# Designing a minibinder for a charged helix-turn-helix surface

How does a small protein grip a surface rich in arginine? These long, flexible, positive side chains are comfortable in water, so a binder must repay whatever hydration it removes. The site here, on a helix-turn-helix transcriptional regulator from Pseudoalteromonas, mixes them with tyrosine, alanine, lysine and asparagine.

The target sequence is: MDKLLTADELAIFLRTSRAQIYNTINKGGDGVDIPQSIKLGRRRLWPRCAIDQWVEHKLSEMKDKTPEEVIITAEKTINRI

The starting binder, with 71 residues and four helices, is: SPTINDLIDLAYENLPNKKAMIIESKLDVAKATDSINVIKRIFREVLPIIRKESENTYRQAVELSNEILAQ

Backbone model:
């Protein structure tokens, strides 16, 4: 297992807030709208591999669209976080 | 070593999001100062808020607060 990020470190990476990350988790978006977390004891952490896999998946969604559709999809994904 | 960030995360994991946001805003002030006395005052303000929501979370928060202050 590589580097593990905390919620505040993930917030910096995704250019969002800790509050938004936890709101997403509460709505069932963990692993979909943000990278998949793990629980290590009482701590919630994000492995770098889960972050990389999530980013790769988002990029693959963009490749199947026209240039205009790619721009709109990327904006919606970033804004949902 | 536990940090104030761990206390903020405890609040988000266990309390309603709106309450955790209030606690985070207060604890962000504690993160911005080098004054142990200011940090202690903020913890004394935050812990009762947590207790009103969850006695179990409060016990964890007290333990964590004591560990943070012992550094």
């Amino acid at each position: 297992m590589d580097k593990l990020l905390t919620a505040d470190e993930l917030a910096i990476f995704l250019r969002t807030s800790r509050a938004q990350i936890y709101n997403t988790i509460n709505k069932g978006g963990d692993g979909v709208d943000i990278p998949q977390s793990i629980k290590l004891g009482r701590r919630r952490l994000w492995p770098r591999c889960a972050i990389d896999q999530w980013v790769e998946h988002k990029l693959s969604e963009m490749k199947d669209k026209t240039p205009e559709e790619v721009i709109i999809t990327a904006e919606k994904t970033i804004n949902r976080i | 070593s536990p940090t104030i960030n761990d206390l903020i995360d405890l609040a988000y994991e266990n309390l309603p999001n709106k309450k955790a946001m209030i606690i985070e805003s207060k604890l962000d002030v504690a993160k911005a100062t080098d004054s142990i006395n200011v940090i202690k005052r903020i913890f004394r303000e935050v812990l009762p808020i947590i207790r009103k929501e969850s006695e179990n979370t409060y016990r964890q928060a007290v333990e964590l607060s004591n560990e943070i202050l012992a550094q």

All structures and binding outcomes here come from computation, not measurement. Each mutant is built on the running best and compared with it. Residues belong to the binder unless identified as the target's.

## Around the target's Arg18 and Ala19

The first mutant, p.Asn5Lys with p.Glu63Asp, ranks far worse than the start. In helix 1, Asn5 hydrogen-bonds to target Arg18, whereas Lys5 forms a salt bridge with target Asp8. Position 63 loses a glancing contact with target Arg42. A new ion pair does not guarantee a net gain.

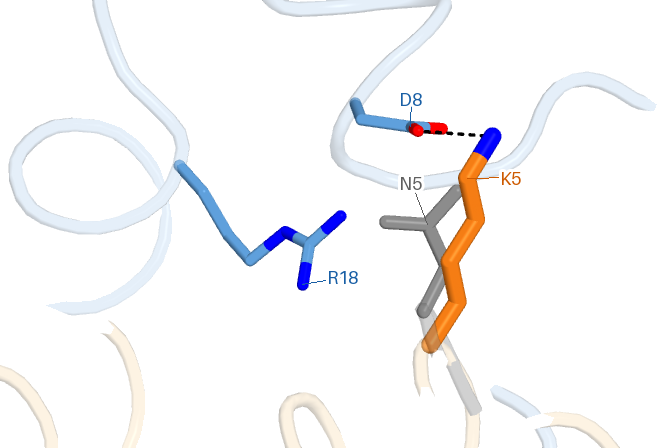
The p.Asn5Lys site with target Asp8 and Arg18, showing the old side chain in gray, the new in orange and target residues in blue. These views use one predicted model apiece and draw its polar contacts as dashes; the text counts only contacts that most of the models share.

With p.Ile8Glu and p.Lys31Trp, predicted affinity is much lower. Ile8 originally rests against target Arg18, while Lys31 puts a like charge nearby. The mutant cannot be placed reliably, so its contacts are unknown, but lost packing or added bulk may outweigh any relief from repulsion.

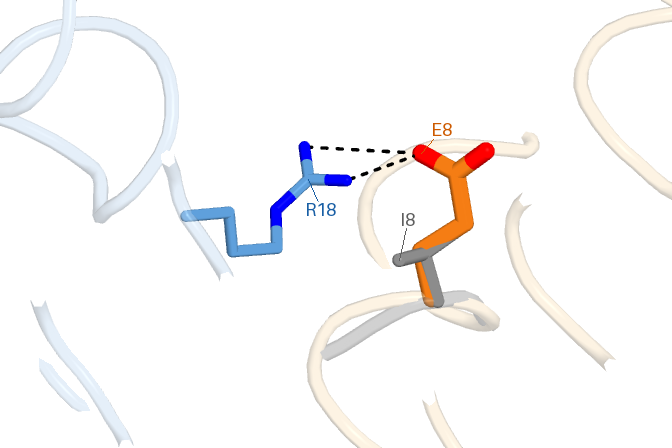
The p.Ile8Glu site beside target Arg18.

Combining p.Met21Gln and p.Ile36Glu makes the modelled interaction stronger, and both enter the running best. In helix 2, Gln21 lies against target Ala19 as methionine does. Position 36 has no lasting target contact in either form, and Asn17 loses its hydrogen bond to target Asn26. These contacts do not explain the gain.

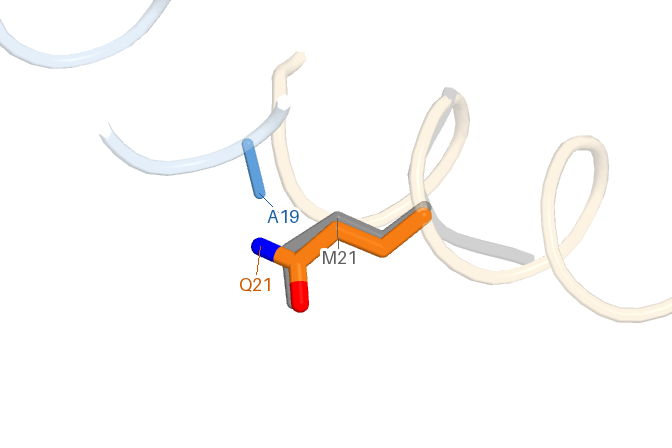
The p.Met21Gln site beside target Ala19.

A mutant carrying p.Asn5Gln and p.Gln21Trp is predicted to bind far more weakly. The replaced residues hydrogen-bond to target Arg18 and touch target Ala19, respectively, and the new arrangement is uncertain. A longer amide could misalign the bond, or tryptophan could crowd the alanine.

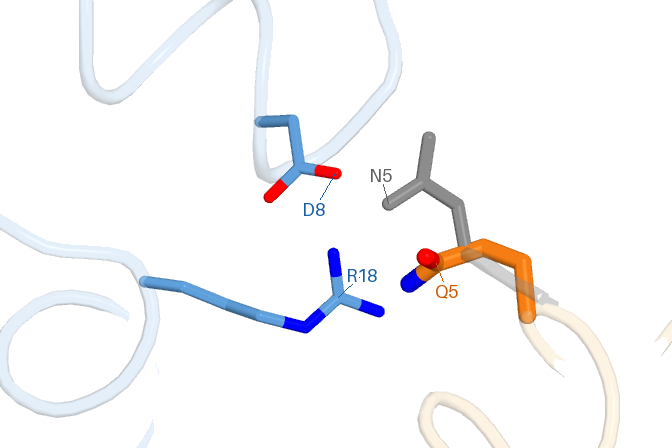
The p.Asn5Gln site with target Asp8 and Arg18.

For p.Ile8Leu with p.Glu24Lys, the predicted effect is strongly negative. In the running best, target Arg18 lies against Ile8 and forms a salt bridge with Glu24. No dependable complex emerges for the mutant. Repulsion from Lys24 is a plausible cause, though leucine's different branching may also matter.

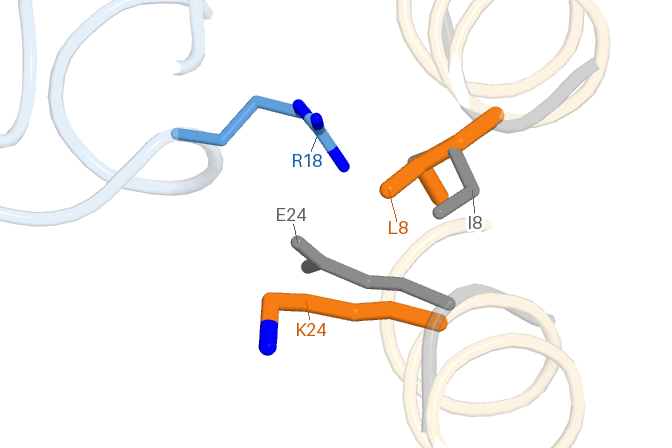
The p.Glu24Lys and p.Ile8Leu mutations, overlaid on the earlier design's pose beside target Arg18.

## The target's Tyr22 and nearby strands

The pair p.Glu13Arg and p.Glu24Asp ranks much worse. Glu13 normally leans on and hydrogen-bonds to target Tyr22, while forming salt bridges with target Lys39 and Arg44. The mutant's placement is unresolved, but arginine would probably repel this basic patch, and the shorter Asp24 may struggle to reach target Arg18.

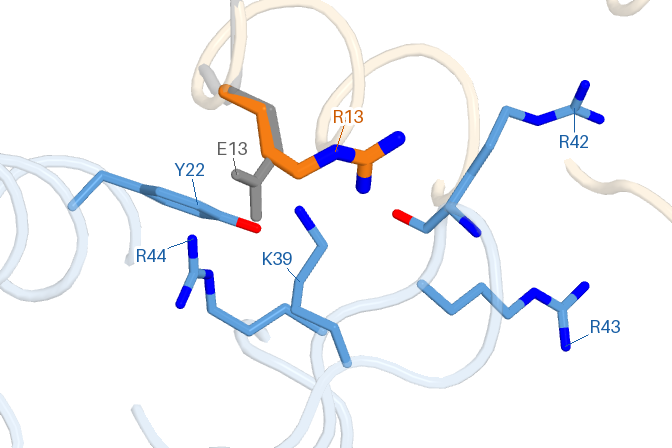
The p.Glu13Arg mutation, overlaid on the earlier design's pose with target Tyr22, Lys39 and Arg44.

Predicted affinity is also far lower with p.Asn5Met and p.Glu13Asp. Methionine lacks the amide that bonds to target Arg18. Aspartate keeps the charge facing target Lys39 and Arg44 but is one carbon shorter. Without a trustworthy structure, either change could be responsible.

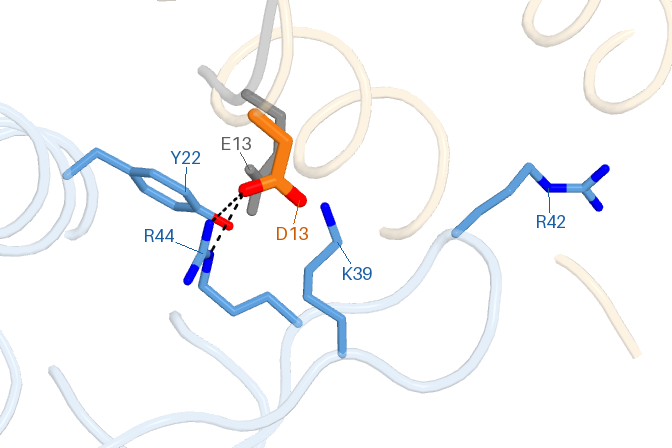
The p.Glu13Asp site with target Tyr22, Lys39 and Arg44.

With p.Asp9Phe and p.Glu13Leu, the modelled interaction gets much weaker. Both original acids hydrogen-bond to target Tyr22; Asp9 also pairs with target Arg18, and Glu13 with the target's basic strand residues. The new contacts are uncertain, but hydrocarbon side chains cannot supply these polar bonds, which likely explains the loss.

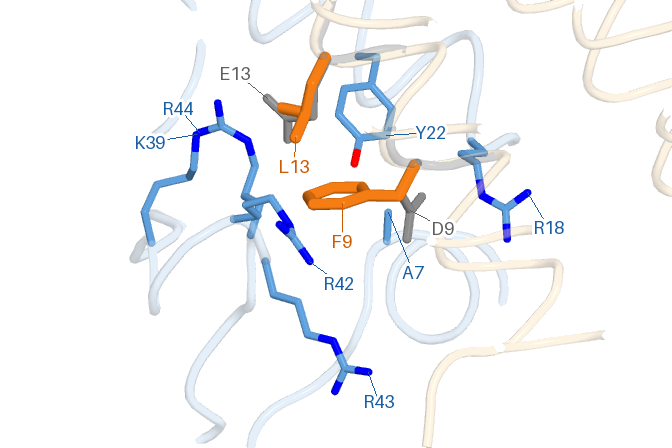
The p.Glu13Leu and p.Asp9Phe mutations, overlaid on the earlier design's pose with target Arg18, Tyr22, Lys39 and Arg44.

Together, p.Asn5Gln, p.Glu13Asp and p.Glu24Asp have a large negative predicted effect. Each keeps its functional group but changes its reach, toward target Arg18 at positions 5 and 24 and toward target Tyr22, Lys39 and Arg44 at position 13. No convincing binding geometry results, suggesting that length matters alongside charge.

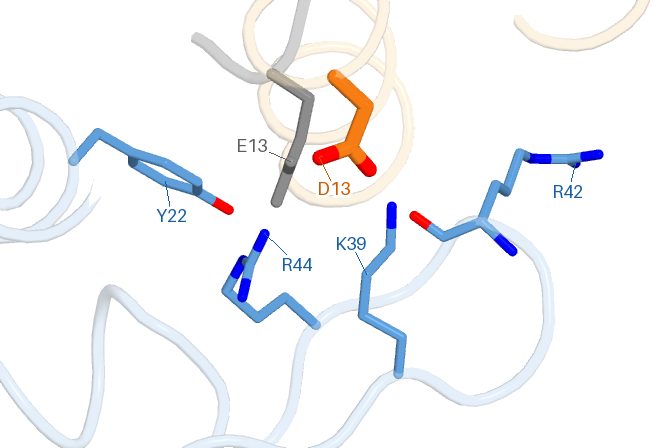
Target Tyr22, Lys39, Arg42 and Arg44 around p.Glu13Asp.

## The target's helical face and the binder's periphery

The mutant with p.Ile8Val, p.Gln21Arg and p.Gln60Ala ranks far worse. Val8 still meets target Arg18 and Arg21 still meets target Ala19, while position 60 loses only a faint contact with target Arg42. So little contact change leaves the drop unexplained, although extra positive charge near a basic surface may contribute.

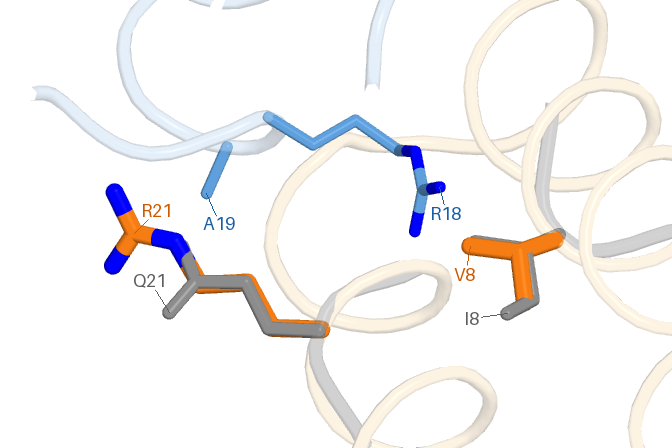
The p.Ile8Val and p.Gln21Arg sites with target Arg18 and Ala19.

With p.Asn5Asp and p.Ala32Gly, predicted affinity is higher, and this mutant becomes the running best. Asp5 turns the hydrogen bond with target Arg18 into a salt bridge, despite sitting near the like-charged target Asp8. Ser1 gains a backbone hydrogen bond with target Arg43, while position 32 stays without a steady contact. Adding charge without changing length plausibly helps, but Asp5 is not tested alone.

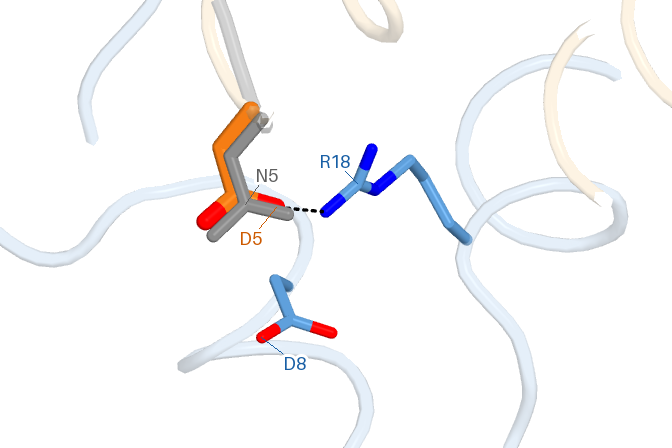
The p.Asn5Asp site with target Asp8 and Arg18.

Introducing p.Lys52Glu and p.Ala70Ser leaves the ranking about the same, and neither is kept. Neither position engages the target consistently, before or after. Extra negative charge apparently does little without a partner nearby.

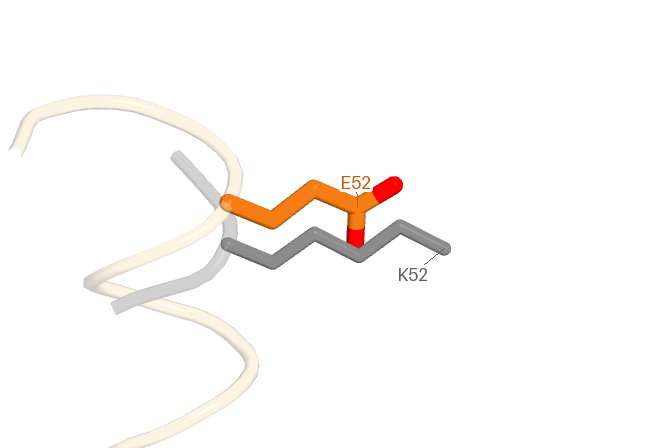
The p.Lys52Glu site, with no target residue close enough to draw.

## The target's Arg42 and Arg43, and back across the site

A mutant combining p.Pro2Ala, p.Leu10Phe and p.Leu64Ile is predicted to bind more tightly, so all three are carried forward. In helix 4, Ile64 settles against target Arg42, which leucine only grazes. Position 2 still just brushes target Arg43, and position 10 has no persistent target contact either way. Closer packing may explain the gain, though the mutations' effects cannot be separated.

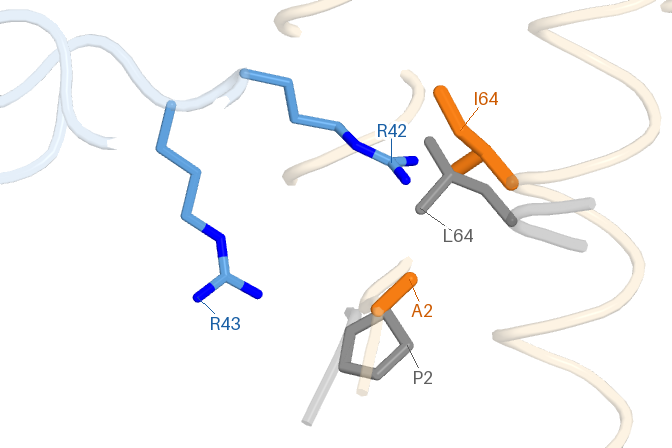
The p.Pro2Ala and p.Leu64Ile sites with target Arg42 and Arg43.

After p.Asp9Glu, p.Glu13Asp and p.Glu24Thr, the modelled interaction gets far weaker. In the running best, Asp9 and Glu24 pair with target Arg18, Glu13 pairs with target Arg44, and Asp9 and Glu13 both touch target Tyr22. The mutant has no reliable placement; resizing two acids and removing another probably disrupts this network.

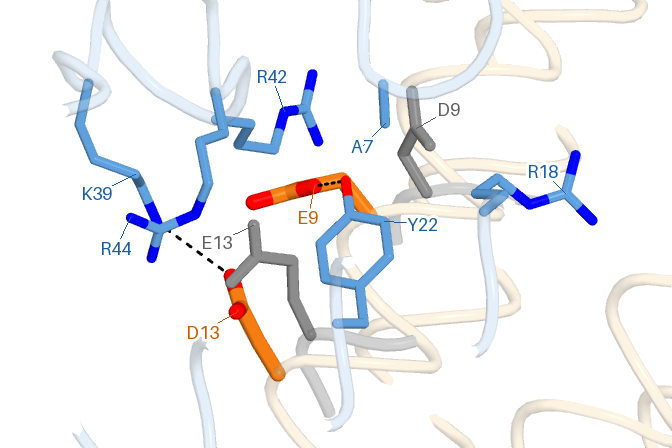
The p.Asp9Glu and p.Glu13Asp sites with target Arg18, Tyr22 and Arg44.

The combination p.Asp6Lys, p.Ile64Glu and p.Glu67Gln gives much lower predicted affinity. It reverses the charge paired with target Arg43, puts an acid where isoleucine lies against target Arg42, and neutralizes Glu67, that arginine's salt-bridge partner. The resulting complex is too uncertain to show which matters most.

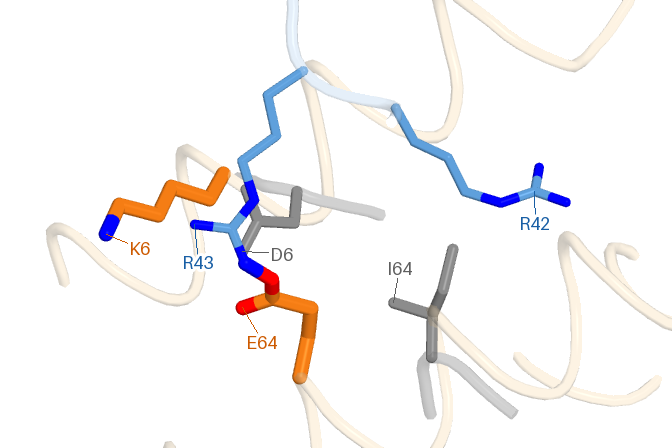
The p.Asp6Lys and p.Ile64Glu sites with target Arg42 and Arg43.

With p.Asp6Glu, p.Asp9Tyr and p.Tyr12Phe, the binder ranks much worse. Glu6 merely skims target Arg43, losing the salt bridge. Tyr9 lies against target Ala7, Asp8 and Arg18 and hydrogen-bonds to that aspartate, but gives up the salt bridge to target Arg18 and the contacts with target Tyr22. Phe12 keeps target Ala19 and Tyr22 but leaves target Arg18. That arginine gains packing from Glu24 and a salt bridge from Asp28, apparently too little compensation.

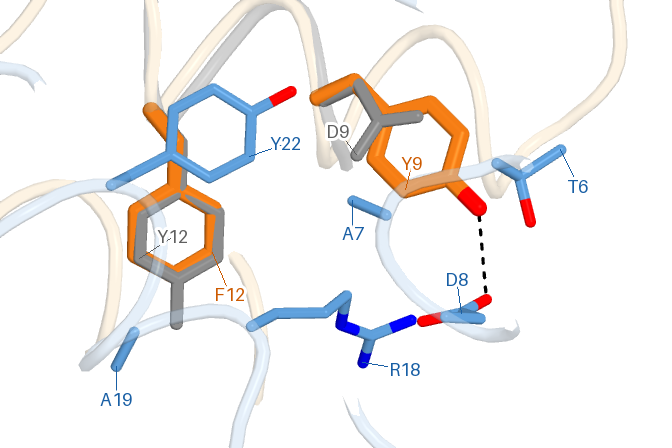
The p.Asp9Tyr and p.Tyr12Phe sites with target Ala7, Asp8, Arg18, Ala19 and Tyr22.

For p.Gln21Glu with p.Ile64Val, the predicted effect is negative. Glu21 keeps the contact with target Ala19, but the smaller Val64 scarcely reaches target Arg42, and Asp9 stops packing against target Tyr22. These losses may outweigh the hydrogen bonds regained from Glu13 to target Tyr22 and from Asn17 to target Asn26.

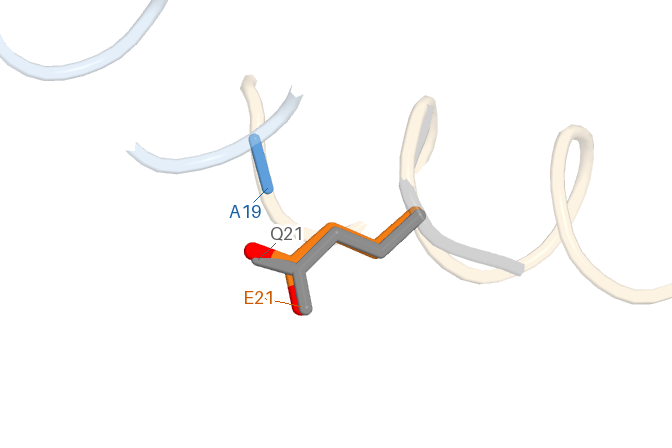
The p.Gln21Glu site beside target Ala19.

## The whole interface

The best design overall carries p.Pro2Ala, p.Asn5Asp, p.Leu10Phe, p.Met21Gln, p.Ala32Gly, p.Ile36Glu and p.Leu64Ile. It ranks far better than the start, and its interface is predicted with confidence.

Its sequence is: SATIDDLIDFAYENLPNKKAQIIESKLDVAKGTDSENVIKRIFREVLPIIRKESENTYRQAVEISNEILAQ

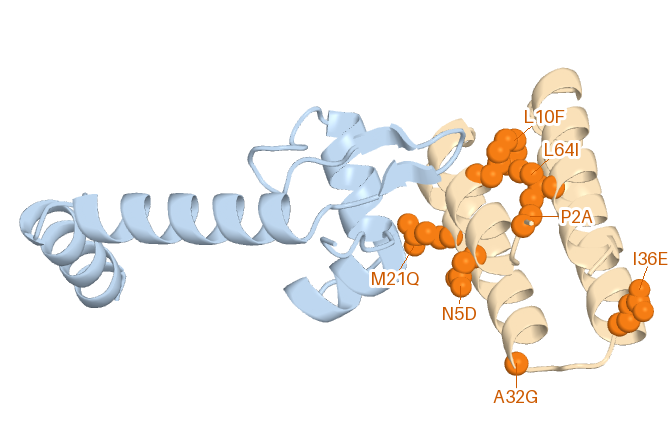
The final complex, with the target pale blue, the binder pale orange and side chains that differ from the start as orange spheres.

Because mutations always come in groups here, preferences at single positions are inferences. The predictions favor well-placed acids: Asp5, Asp9 and Glu24 around target Arg18, Asp6 at target Arg43, Glu13 at target Arg44, and Glu67 at target Arg42. Asp9 and Glu13 also hold target Tyr22.

They favor packing beside those charges, with isoleucine at 8 and 64 against target Arg18 and Arg42, respectively, Tyr12 across target Arg18, Ala19 and Tyr22, and a neutral glutamine at 21 against target Ala19. They disfavor new positive charges at the interface, hydrophobic replacements for its acids, smaller packing residues, and seemingly conservative swaps between aspartate and glutamate.